Swapping side chains in a minibinder for 2-dehydropantoate 2-reductase

The target, 2-dehydropantoate 2-reductase from Actinomycetes: MTPQYTIVGAGAIGGTLAVHLQLGGADVHLVDADEEHVAAVRERGFRIETPDGPVSARPAISTPDDAPERLGAVLLAVKAQATDTAAAWIAPRLAVDGWVVSMQNGLNESTIAEHVGADRTVAAFVDLFADVVGPGVVRDGGIGDIALGEFAGGSSPRVEALARDLHHWGTPIVSDNVPGFLWSKLGFGAMLVATALADEDMGDLIDRHRTGMHALVREVLTVATAEGITLERFDAFTPEAYLTPGTAAPDTATTRDSSAPDTATDGLVTWLGAQTKKRSGIWRDIAVRGRRTEVPTQYQPVLDAAERHGIPTPLLSWLVDRITALETHAIAMDEAHLAELDRLAAA

The starting binder: MKEFETLEEALEFVKEYLYENIEDEEEAEKRFEKLKEEAEKLKEENGEDEIAEVQTYYSDDYENLVLYYKDVQFIVYVNDGDDENGLSKFD

Predicted starting complex, target first:
């Protein structure tokens, strides 16, 4: 029997999706390669600690070897580096009317489409703040915006059905411009990555190093524009403000609404200061866990697009190099790195 | 996963682990005493002891010690990343 939804990857994102979809009445099957994780979830279920109290469910779960032979709608929630392998596993199992949506961070839809075809690929933007804190347990830090749409653009009955099935969790919108959200998140994310160069709170570092931060975001979003992307706002991030080089246009009723980067950053810093987590996941990977980050992999598509368009990205390239040096302990965290970013931006 | 025939034995193991692996001794004591208080309430409610299980758990965000006792899962955070309380209880 083909499950209504198969979720590949049973981590923080995939487990949270499974619990909420099943509590909403959907037929859900989780797939995860980790045999011990699968066994733990089978024994104790999947539990989410939310601000409003715990919720839980017992979704069906298996390894890939024990998974259903046919897959209908697939929600892909593996780490970005596992996307190619997972899509290759999904493709021969996908039913004729089956499809795949990437619930992942970053730009993974093209990789999925190479395996299953563009017409069976759906895009999603999910801004989830959750962590796995024990076997079968997720701590829910909250959810921001959710946007769903076809890879080729527009809406469809399958996109609308998924949005309805998720309605009680995050109130998703159907968008004909999911790439606009994904690229905007890459722009905002570059500032968060830069804050990992020093052992201080993100909002404080962004506020103290606006010259470098604004130029860095502008590099990323300029590439998005060259790719034909119309940028979307999410959370407290106003991407269009960062494409303005610093001289404000006249403030008139007929002028397109354009905020100075400083005004947008004021709001962002206030918003960051209100969050429970004051440091980025990138900072945590380096300072707490002592492990490599996903930064080089996450930003490689931006660097590749910039090269295709002949757009220089010296600040982004510098940032990725500095993060790599932190990962290998060739340098230490130091606010002087952000002063260097400011200097490079001003040159 | 280690099994212990009594809660007392499991708590002794947890105490030693937390004191060895949390640098701040006052924080280690605080987290242990909170766990002990909660787990001993469960034992007192039923009157009989049960097998307790302790597991070291490593996730992307946390290094934790997990106690299973009377169908309750206690998660004691060893690595104090973003954890506010040092202890989670999930029954």
């Amino acid at each position: 029997m083909t499950p209504q939804y198969t979720i590949v990857g049973a981590g923080a994102i995939g487990g949270t999706l499974a619990v909420h979809l099943q509590l909403g009445g959907a037929d859900v099957h989780l797939v995860d390669a980790d045999e011990e994780h699968v066994a733990a979830v089978r024994e104790r279920g999947f539990r989410i600690e939310t601000p409003d109290g715990p919720v839980s469910a017992r979704p069906a779960i298996s390894t890939p070897d024990d998974a259903p032979e046919r897959l209908g709608a697939v929600l892909l929630a593996v780490k970005a580096q596992a996307t190619d392998t997972a899509a290759a596993w999904i493709a021969p199992r996908l039913a004729v009317d089956g499809w795949v949506v990437s619930m992942q961070n970053g730009l993974n839809e093209s990789t999925i489409a190479e395996h299953v075809g563009a017409d069976r690929t759906v895009a999603a933007f999910v801004d989830l703040f959750a962590d796995v804190v024990g076997p079968g347990v997720v701590r829910d830090g909250g959810i921001g915006d959710i946007a769903l749409g076809e890879f080729a653009g527009g809406s469809s009955p399958r996109v609308e059905a998924l949005a309805r099935d998720l309605h009680h969790w995050g109130t998703p919108i159907v968008s004909d411009n999911v790439p606009g959200f994904l690229w905007s998140k890459l722009g905002f994310g570059a500032m968060l990555v830069a804050t990992a160069l020093a052992d201080e709170d993100m909002g404080d570092l962004i506020d103290r190093h606006r010259t470098g931060m604004h130029a860095l975001v502008r590099e990323v979003l300029t590439v998005a524009t060259a790719e034909g992307i119309t940028l979307e706002r999410f959370d407290a991030f106003t991407p269009e403000a960062y494409l303005t080089p610093g001289t404000a246009a006249p403030d008139t009723a007929t002028t397109r609404d354009s905020s100075a980067p400083d005004t947008a950053t004021d709001g962002l810093v206030t918003w960051l200061g209100a969050q429970t987590k004051k440091r980025s996941g990138i900072w945590r990977d380096i300072a707490v866990r002592g492990r490599r980050t996903e930064v080089p992999t996450q930003y490689q598509p931006v660097l590749d697009a910039a090269e295709r368009h002949g757009i220089p990205t010296p600040l982004l390239s510098w940032l990725v190099d500095r993060i790599t040096a932190l990962e290998t302990h060739a340098i230490a965290m130091d606010e002087a790195h952000l002063a260097e970013l400011d200097r490079l931006a001003a040159a | 996963m280690k099994e212990f025939e009594t809660l007392e034995e499991a708590l002794e193991f947890v105490k030693e682990y937390l004191y060895e692996n949390i640098e701040d001794e006052e924080e280690a004591e605080k987290r242990f005493e909170k766990l002990k208080e909660e787990a001993e309430k469960l034992k007192e409610e039923n009157g009989e002891d049960e097998i307790a299980e302790v597991q070291t758990y490593y996730s992307d965000d946390y290094e934790n010690l997990v106690l299973y006792y009377k169908d309750v899962q206690f998660i004691v955070y060893v690595n104090d990343g973003d954890d506010e309380n040092g202890l989670s209880k999930f029954d």

Every structure and binding outcome here is a computed prediction, and nothing was measured.

True or false: would Y62F, E84F, S88N and F90L cost the starting binder some of its predicted binding?

Prediction: True, binding is lost. The first two swaps sit in loops and the others on strand 5. Neither design settles convincingly on the target, so contacts cannot explain the loss, and the start remains the incumbent.

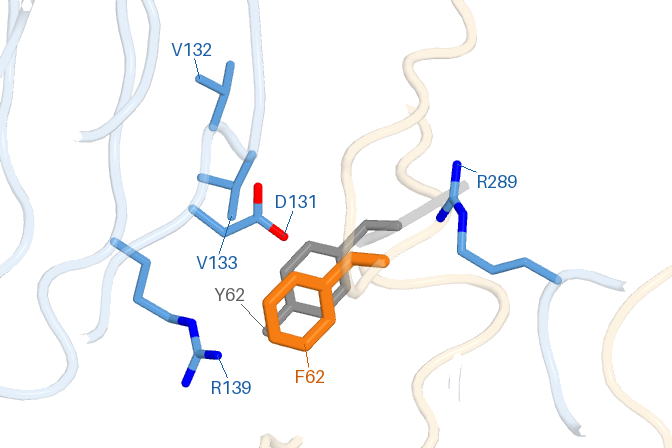
Y62F beside target Asp131, Val133 and Arg139, with the old side chain gray, the new one orange and target residues blue. Each close-up shows one of several predicted models, with close polar atoms joined by dashes; the text goes by what most predictions agree on, which may be fewer bonds.

How would you rate Y62F with Y68F as a modification to predicted binding?

Prediction: Harmful, most likely. Binder Tyr62 in a loop and Tyr68 on strand 3 each give up a hydroxyl. Placement is uncertain before and after, so no particular bond can be blamed.

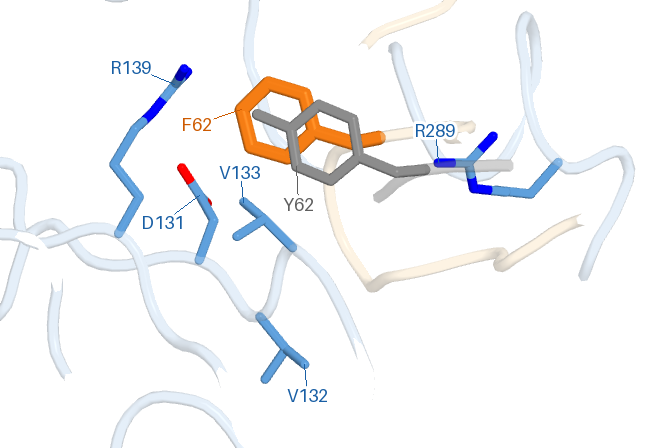
Y62F near target Asp131, Val133 and Arg289.

Does the candidate with D60E, I75E, Y77W and E84M improve predicted binding?

Prediction: No, a regression. It adds charge and bulk to strand 4 at positions 75 and 77 and alters loop positions 60 and 84. Without a reliable pose the cause is unclear, and the start stays.

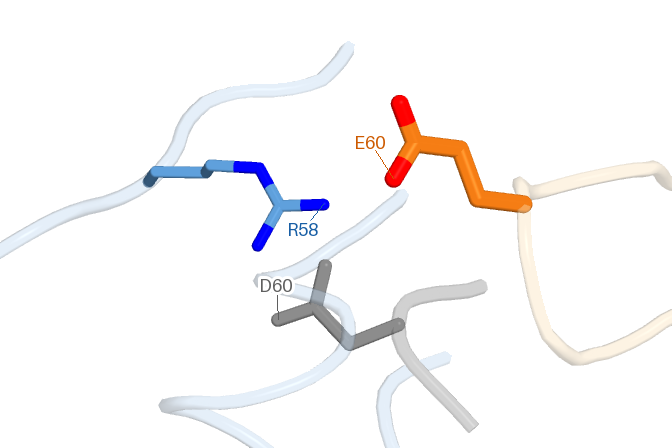
D60E near target Arg58, with the old binder laid onto the new pose.

What is your call on Q55V, Y58E, Q73L and F90L: keep, cut or indifferent?

Prediction: Keep; binding improves, and a definite pose appears. On binder strand 2, Val55 rests against target Pro135 and Glu58 forms a salt bridge with target Arg289. Leu73 on strand 4 lies against target Arg47, and Leu90 on strand 5 against target Glu49.

The acid suits arginine's charge, while leucine can cover the carbon stems of charged side chains. No swap earns the credit alone, and F90L was also in the first, losing candidate. This becomes the incumbent.

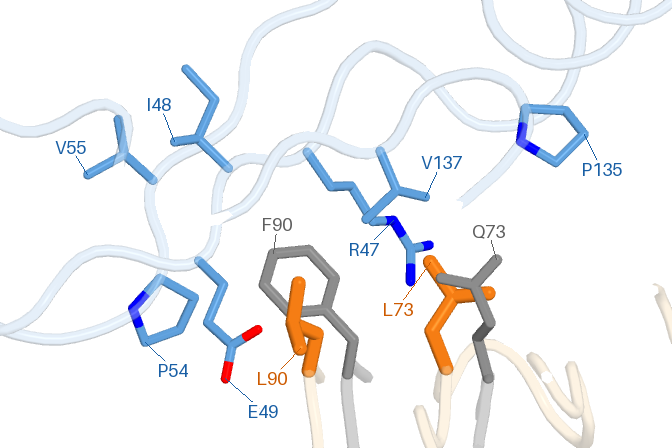
F90L and Q73L near target Arg47, Glu49 and Pro54.

Does the candidate with E53Y, Y62F and D83P gain or lose predicted affinity against the incumbent?

Prediction: It loses heavily, and its placement becomes uncertain. In the incumbent, Glu53 on strand 2 pairs with target Arg44 despite nearby target Glu43, and loop Asp83 pairs with target Arg139. Binder Tyr62 nestles against target Asp131, Val133, Arg139 and Lys277, hydrogen bonding to the lysine. Removing the acids and the hydroxyl plausibly undoes these polar links.

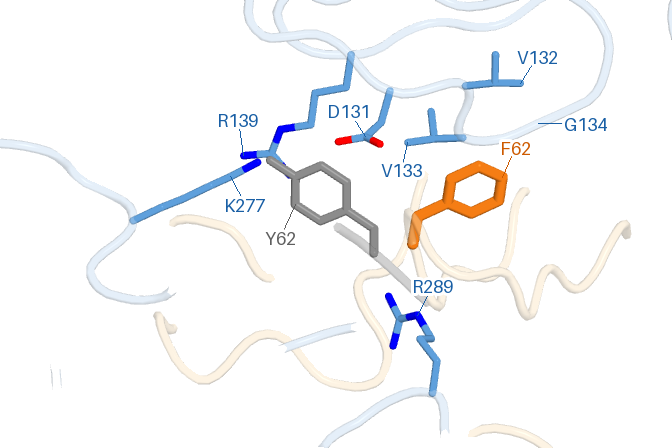
Y62F laid onto the incumbent's pose, near target Asp131, Arg139 and Lys277.

Would you label Y77K, D82F and D91I a predicted gain, loss or neutral change?

Prediction: Loss, a large one, with no dependable pose. Binder Tyr77 on strand 4 hydrogen bonds to target Glu49 and Arg139, whereas lysine would lack the ring and bring positive charge near that arginine. Binder loop residues Asp82 and Asp91 only graze the target, making Y77K the likeliest suspect, though it is not isolated.

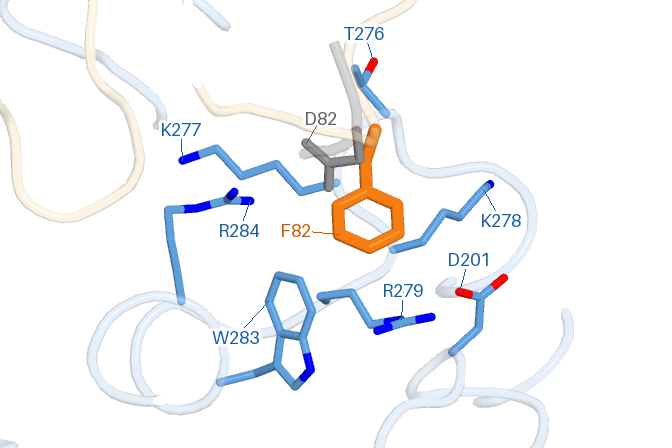
D82F near target Thr276, Lys277 and Lys278.

True or false: would D61E with S88A cost the incumbent some predicted binding?

Prediction: False; it gains binding. In the binder's loop, Glu61 keeps the aspartate's salt bridges to target Lys277 and Arg284 and adds a backbone hydrogen bond with Arg284. The longer acid may fit this basic patch better.

On strand 5, Ala88 gives up serine's hydrogen bond to target Glu49 but stays against it, and binder Leu90 now reaches target Pro54. Both swaps carry forward.

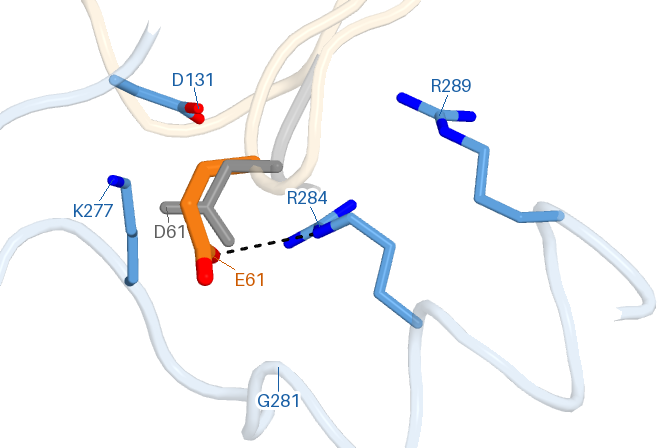
D61E among target Asp131, Lys277 and Arg284.

How would you rate K34E with N64T for predicted binding?

Prediction: Beneficial, most likely. Binder position 34, on helix 2, has no lasting target contact either way. On strand 3, Thr64 preserves asparagine's hydrogen bond to the backbone of target Val133, and its methyl may suit that valine.

Binder Tyr77 gains contact with the same valine and Val55 touches target Pro135 again, while Asp60 loses a backbone hydrogen bond with target Arg284. The pair joins the incumbent.

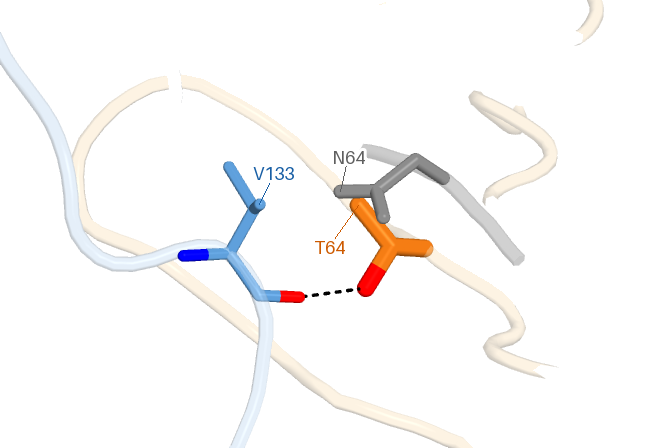
N64T beside target Val133.

Does the candidate with I22F, V78I and L87F improve predicted binding?

Prediction: Yes, an improvement. These positions, in a loop and on strands 4 and 5, make no sustained target contact before or after, so the interface offers no explanation. Larger nonpolar side chains may steady the binder's own fold. All three carry forward.

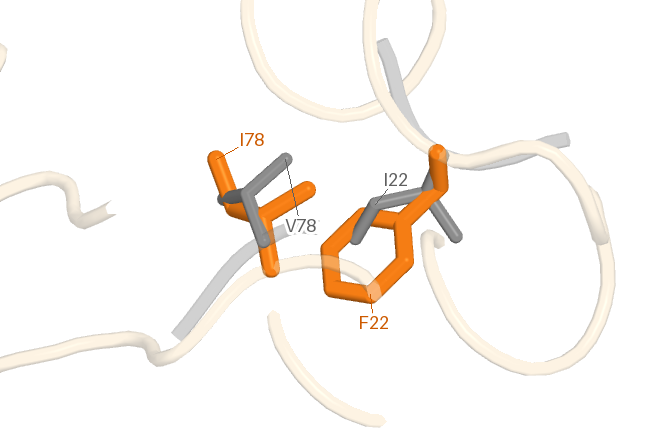
I22F and V78I, with no target residue close enough to draw.

Keep, cut or indifferent: what is your call on E53R, D60P and D82A?

Prediction: Cut; binding worsens sharply, and the pose becomes unreliable. E53R turns a partner of target Arg44 into a like charge. Binder loop residue Asp60 has a salt bridge to target Arg291 and a backbone hydrogen bond with target Asp131; proline lacks both the charge and a backbone NH. Binder Asp82 merely brushes target Thr276, so it probably matters less.

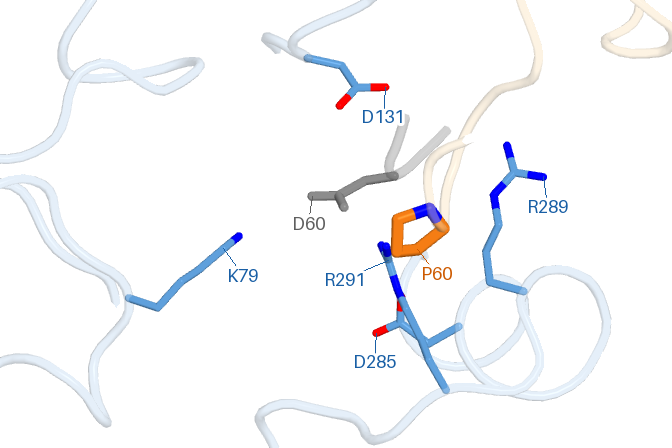
D60P laid onto the incumbent's pose, near target Asp131, Arg289 and Arg291.

Does the candidate with E53R, V55L and I75F gain or lose predicted affinity?

Prediction: It loses a great deal and has no clear placement. The charge reversal facing target Arg44 recurs. Leucine may also crowd target Pro135, where binder Val55 fits, and phenylalanine adds bulk on strand 4, where Ile75 skims target Val133 and Val137. Their shares cannot be separated.

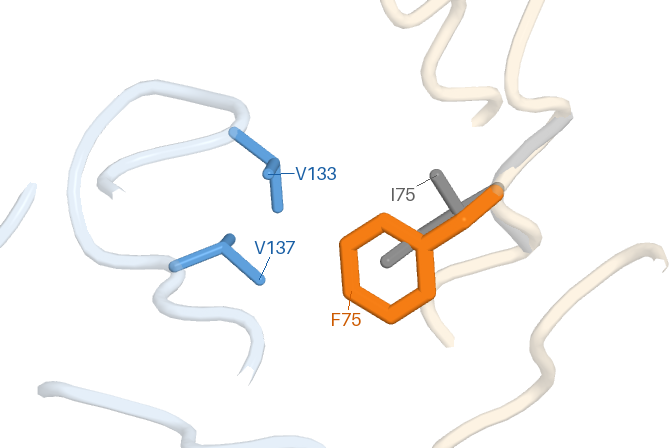
I75F laid onto the incumbent's pose, near target Val133 and Val137.

Are Y57F, E58D, S59F and D82R together a predicted gain, loss or neutral change?

Prediction: Loss, and a severe one, leaving the pose in doubt. Binder Tyr57 on strand 2 lies along the target from Val132 to Pro135, and loop Ser59 hydrogen bonds to target Asp131. Phenylalanine removes each hydroxyl and may be too large at 59. Binder Asp58 may fall short of target Arg289, while D82R puts positive charge near a basic target loop.

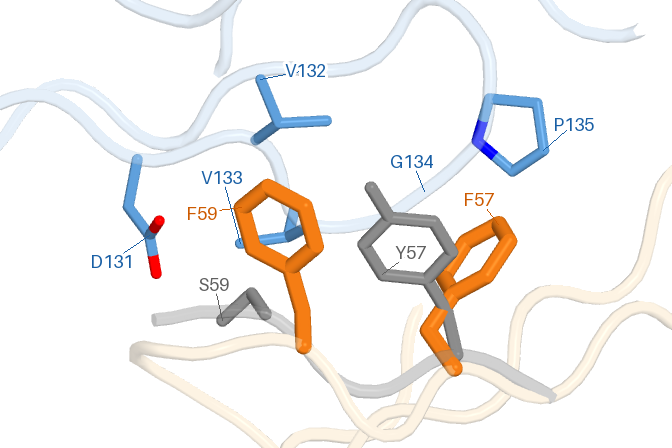
S59F and Y57F laid onto the incumbent's pose, along target Asp131 to Pro135.

True or false: would V55W, T64I and G86Y cost predicted binding?

Prediction: True, much binding is lost, along with any trustworthy pose. Tryptophan may overfill valine's place against target Pro135. Unlike asparagine or threonine, binder Ile64 has no side-chain donor for the backbone of target Val133. G86Y also enlarges a loop residue at the fringe of target Arg139.

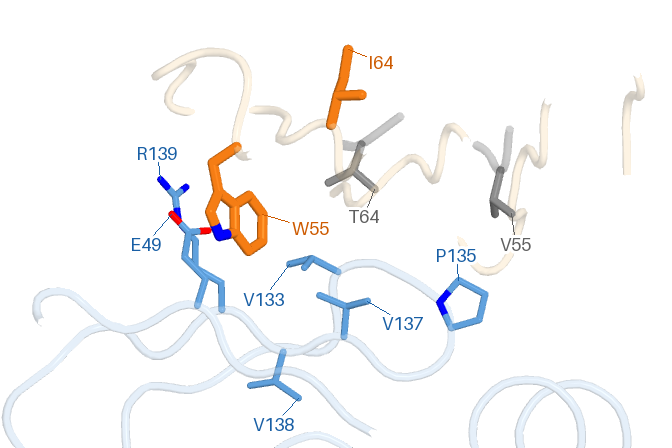
V55W and T64I laid onto the incumbent's pose, near target Val133 and Pro135.

How would you rate E58D with Y68R for predicted binding?

Prediction: Very harmful, most likely, with no settled pose. Binder Tyr68 leans on target Arg44, which an arginine would tend to repel. E58D again shortens the acid that reaches target Arg289, and either swap could be responsible.

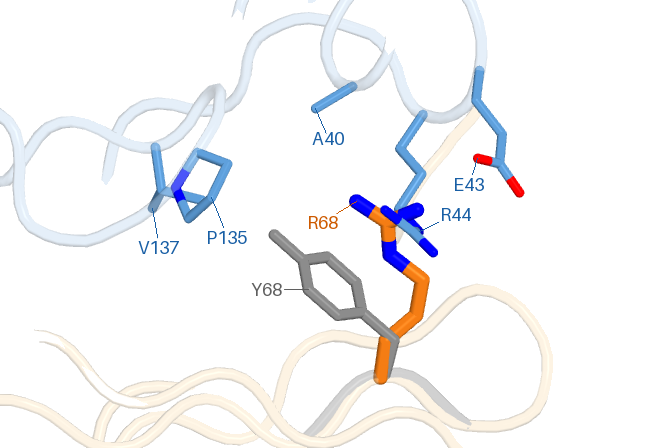
Y68R laid onto the incumbent's pose, near target Glu43 and Arg44.

Does the candidate with L90F and D91V improve predicted binding?

Prediction: No, a regression. On strand 5, Phe90 keeps leucine's contacts with target Glu49 and Pro54 and spreads onto target Arg47, Ile48 and Val137, and binder Asp83 gains a salt bridge to target Lys277.

However, position 90 loses its backbone hydrogen bond with Arg47, binder Asp71 loses its salt bridge and backbone hydrogen bond there, and the terminal Val91 drops aspartate's light touch. Wider nonpolar contact seems not to repay those losses.

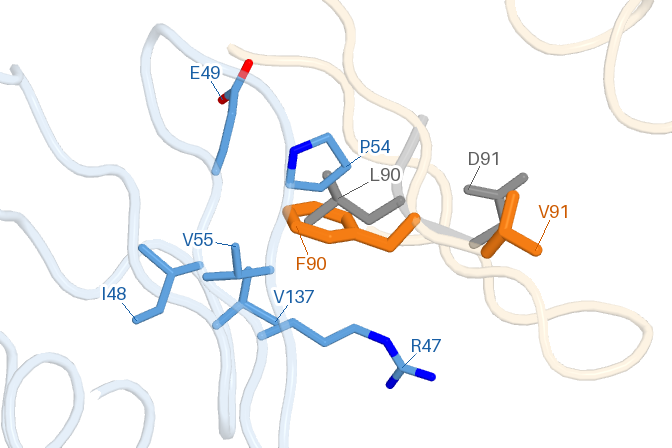
L90F and D91V near target Arg47, Glu49 and Pro54.

The best design is the incumbent completed by I22F, V78I and L87F, which also carries Q55V, Y58E, Q73L, F90L, D61E, S88A, K34E and N64T. It has a confident modelled interface and is predicted to bind far better than the start.

Its sequence: MKEFETLEEALEFVKEYLYENFEDEEEAEKRFEELKEEAEKLKEENGEDEIAEVVTYESDEYETLVLYYKDVLFIVYINDGDDENGFAKLD

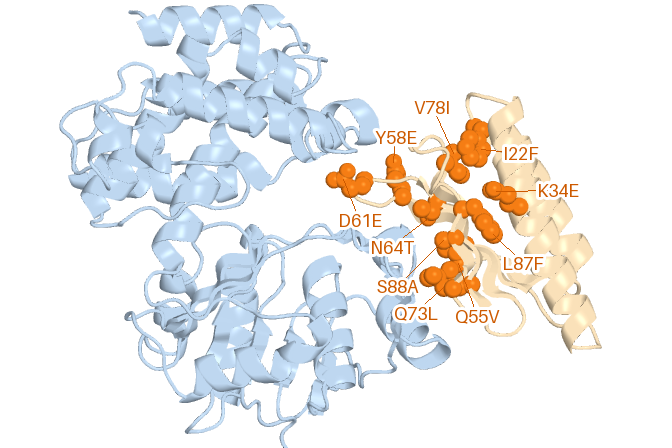
The final complex, with the target pale blue, the binder pale orange and side chains changed from the start as orange spheres.

The predictions favor binder acids facing the target's arginines: Glu53 at Arg44, Glu58 at Arg289, Asp60 at Arg291, Glu61 at Arg284, Asp71 at Arg47 and Asp80 at Arg139. Along target Asp131 to Pro135, they favor compact Val55, small polar Ser59 and Thr64, and the rings of Tyr57 and Tyr62. Around target Arg44, Arg47 and Glu49, they favor tyrosines at binder positions 68 and 77, leucines at 73 and 90, and alanine at 88.

They discourage positive charge at binder positions 53, 68 and 77, extra bulk at 55, 59 and 90, proline at 60, a shorter acid at 58, and removing the hydrogen-bonding group at 62 or 64. Because swaps always came in groups, each single-position preference remains an inference.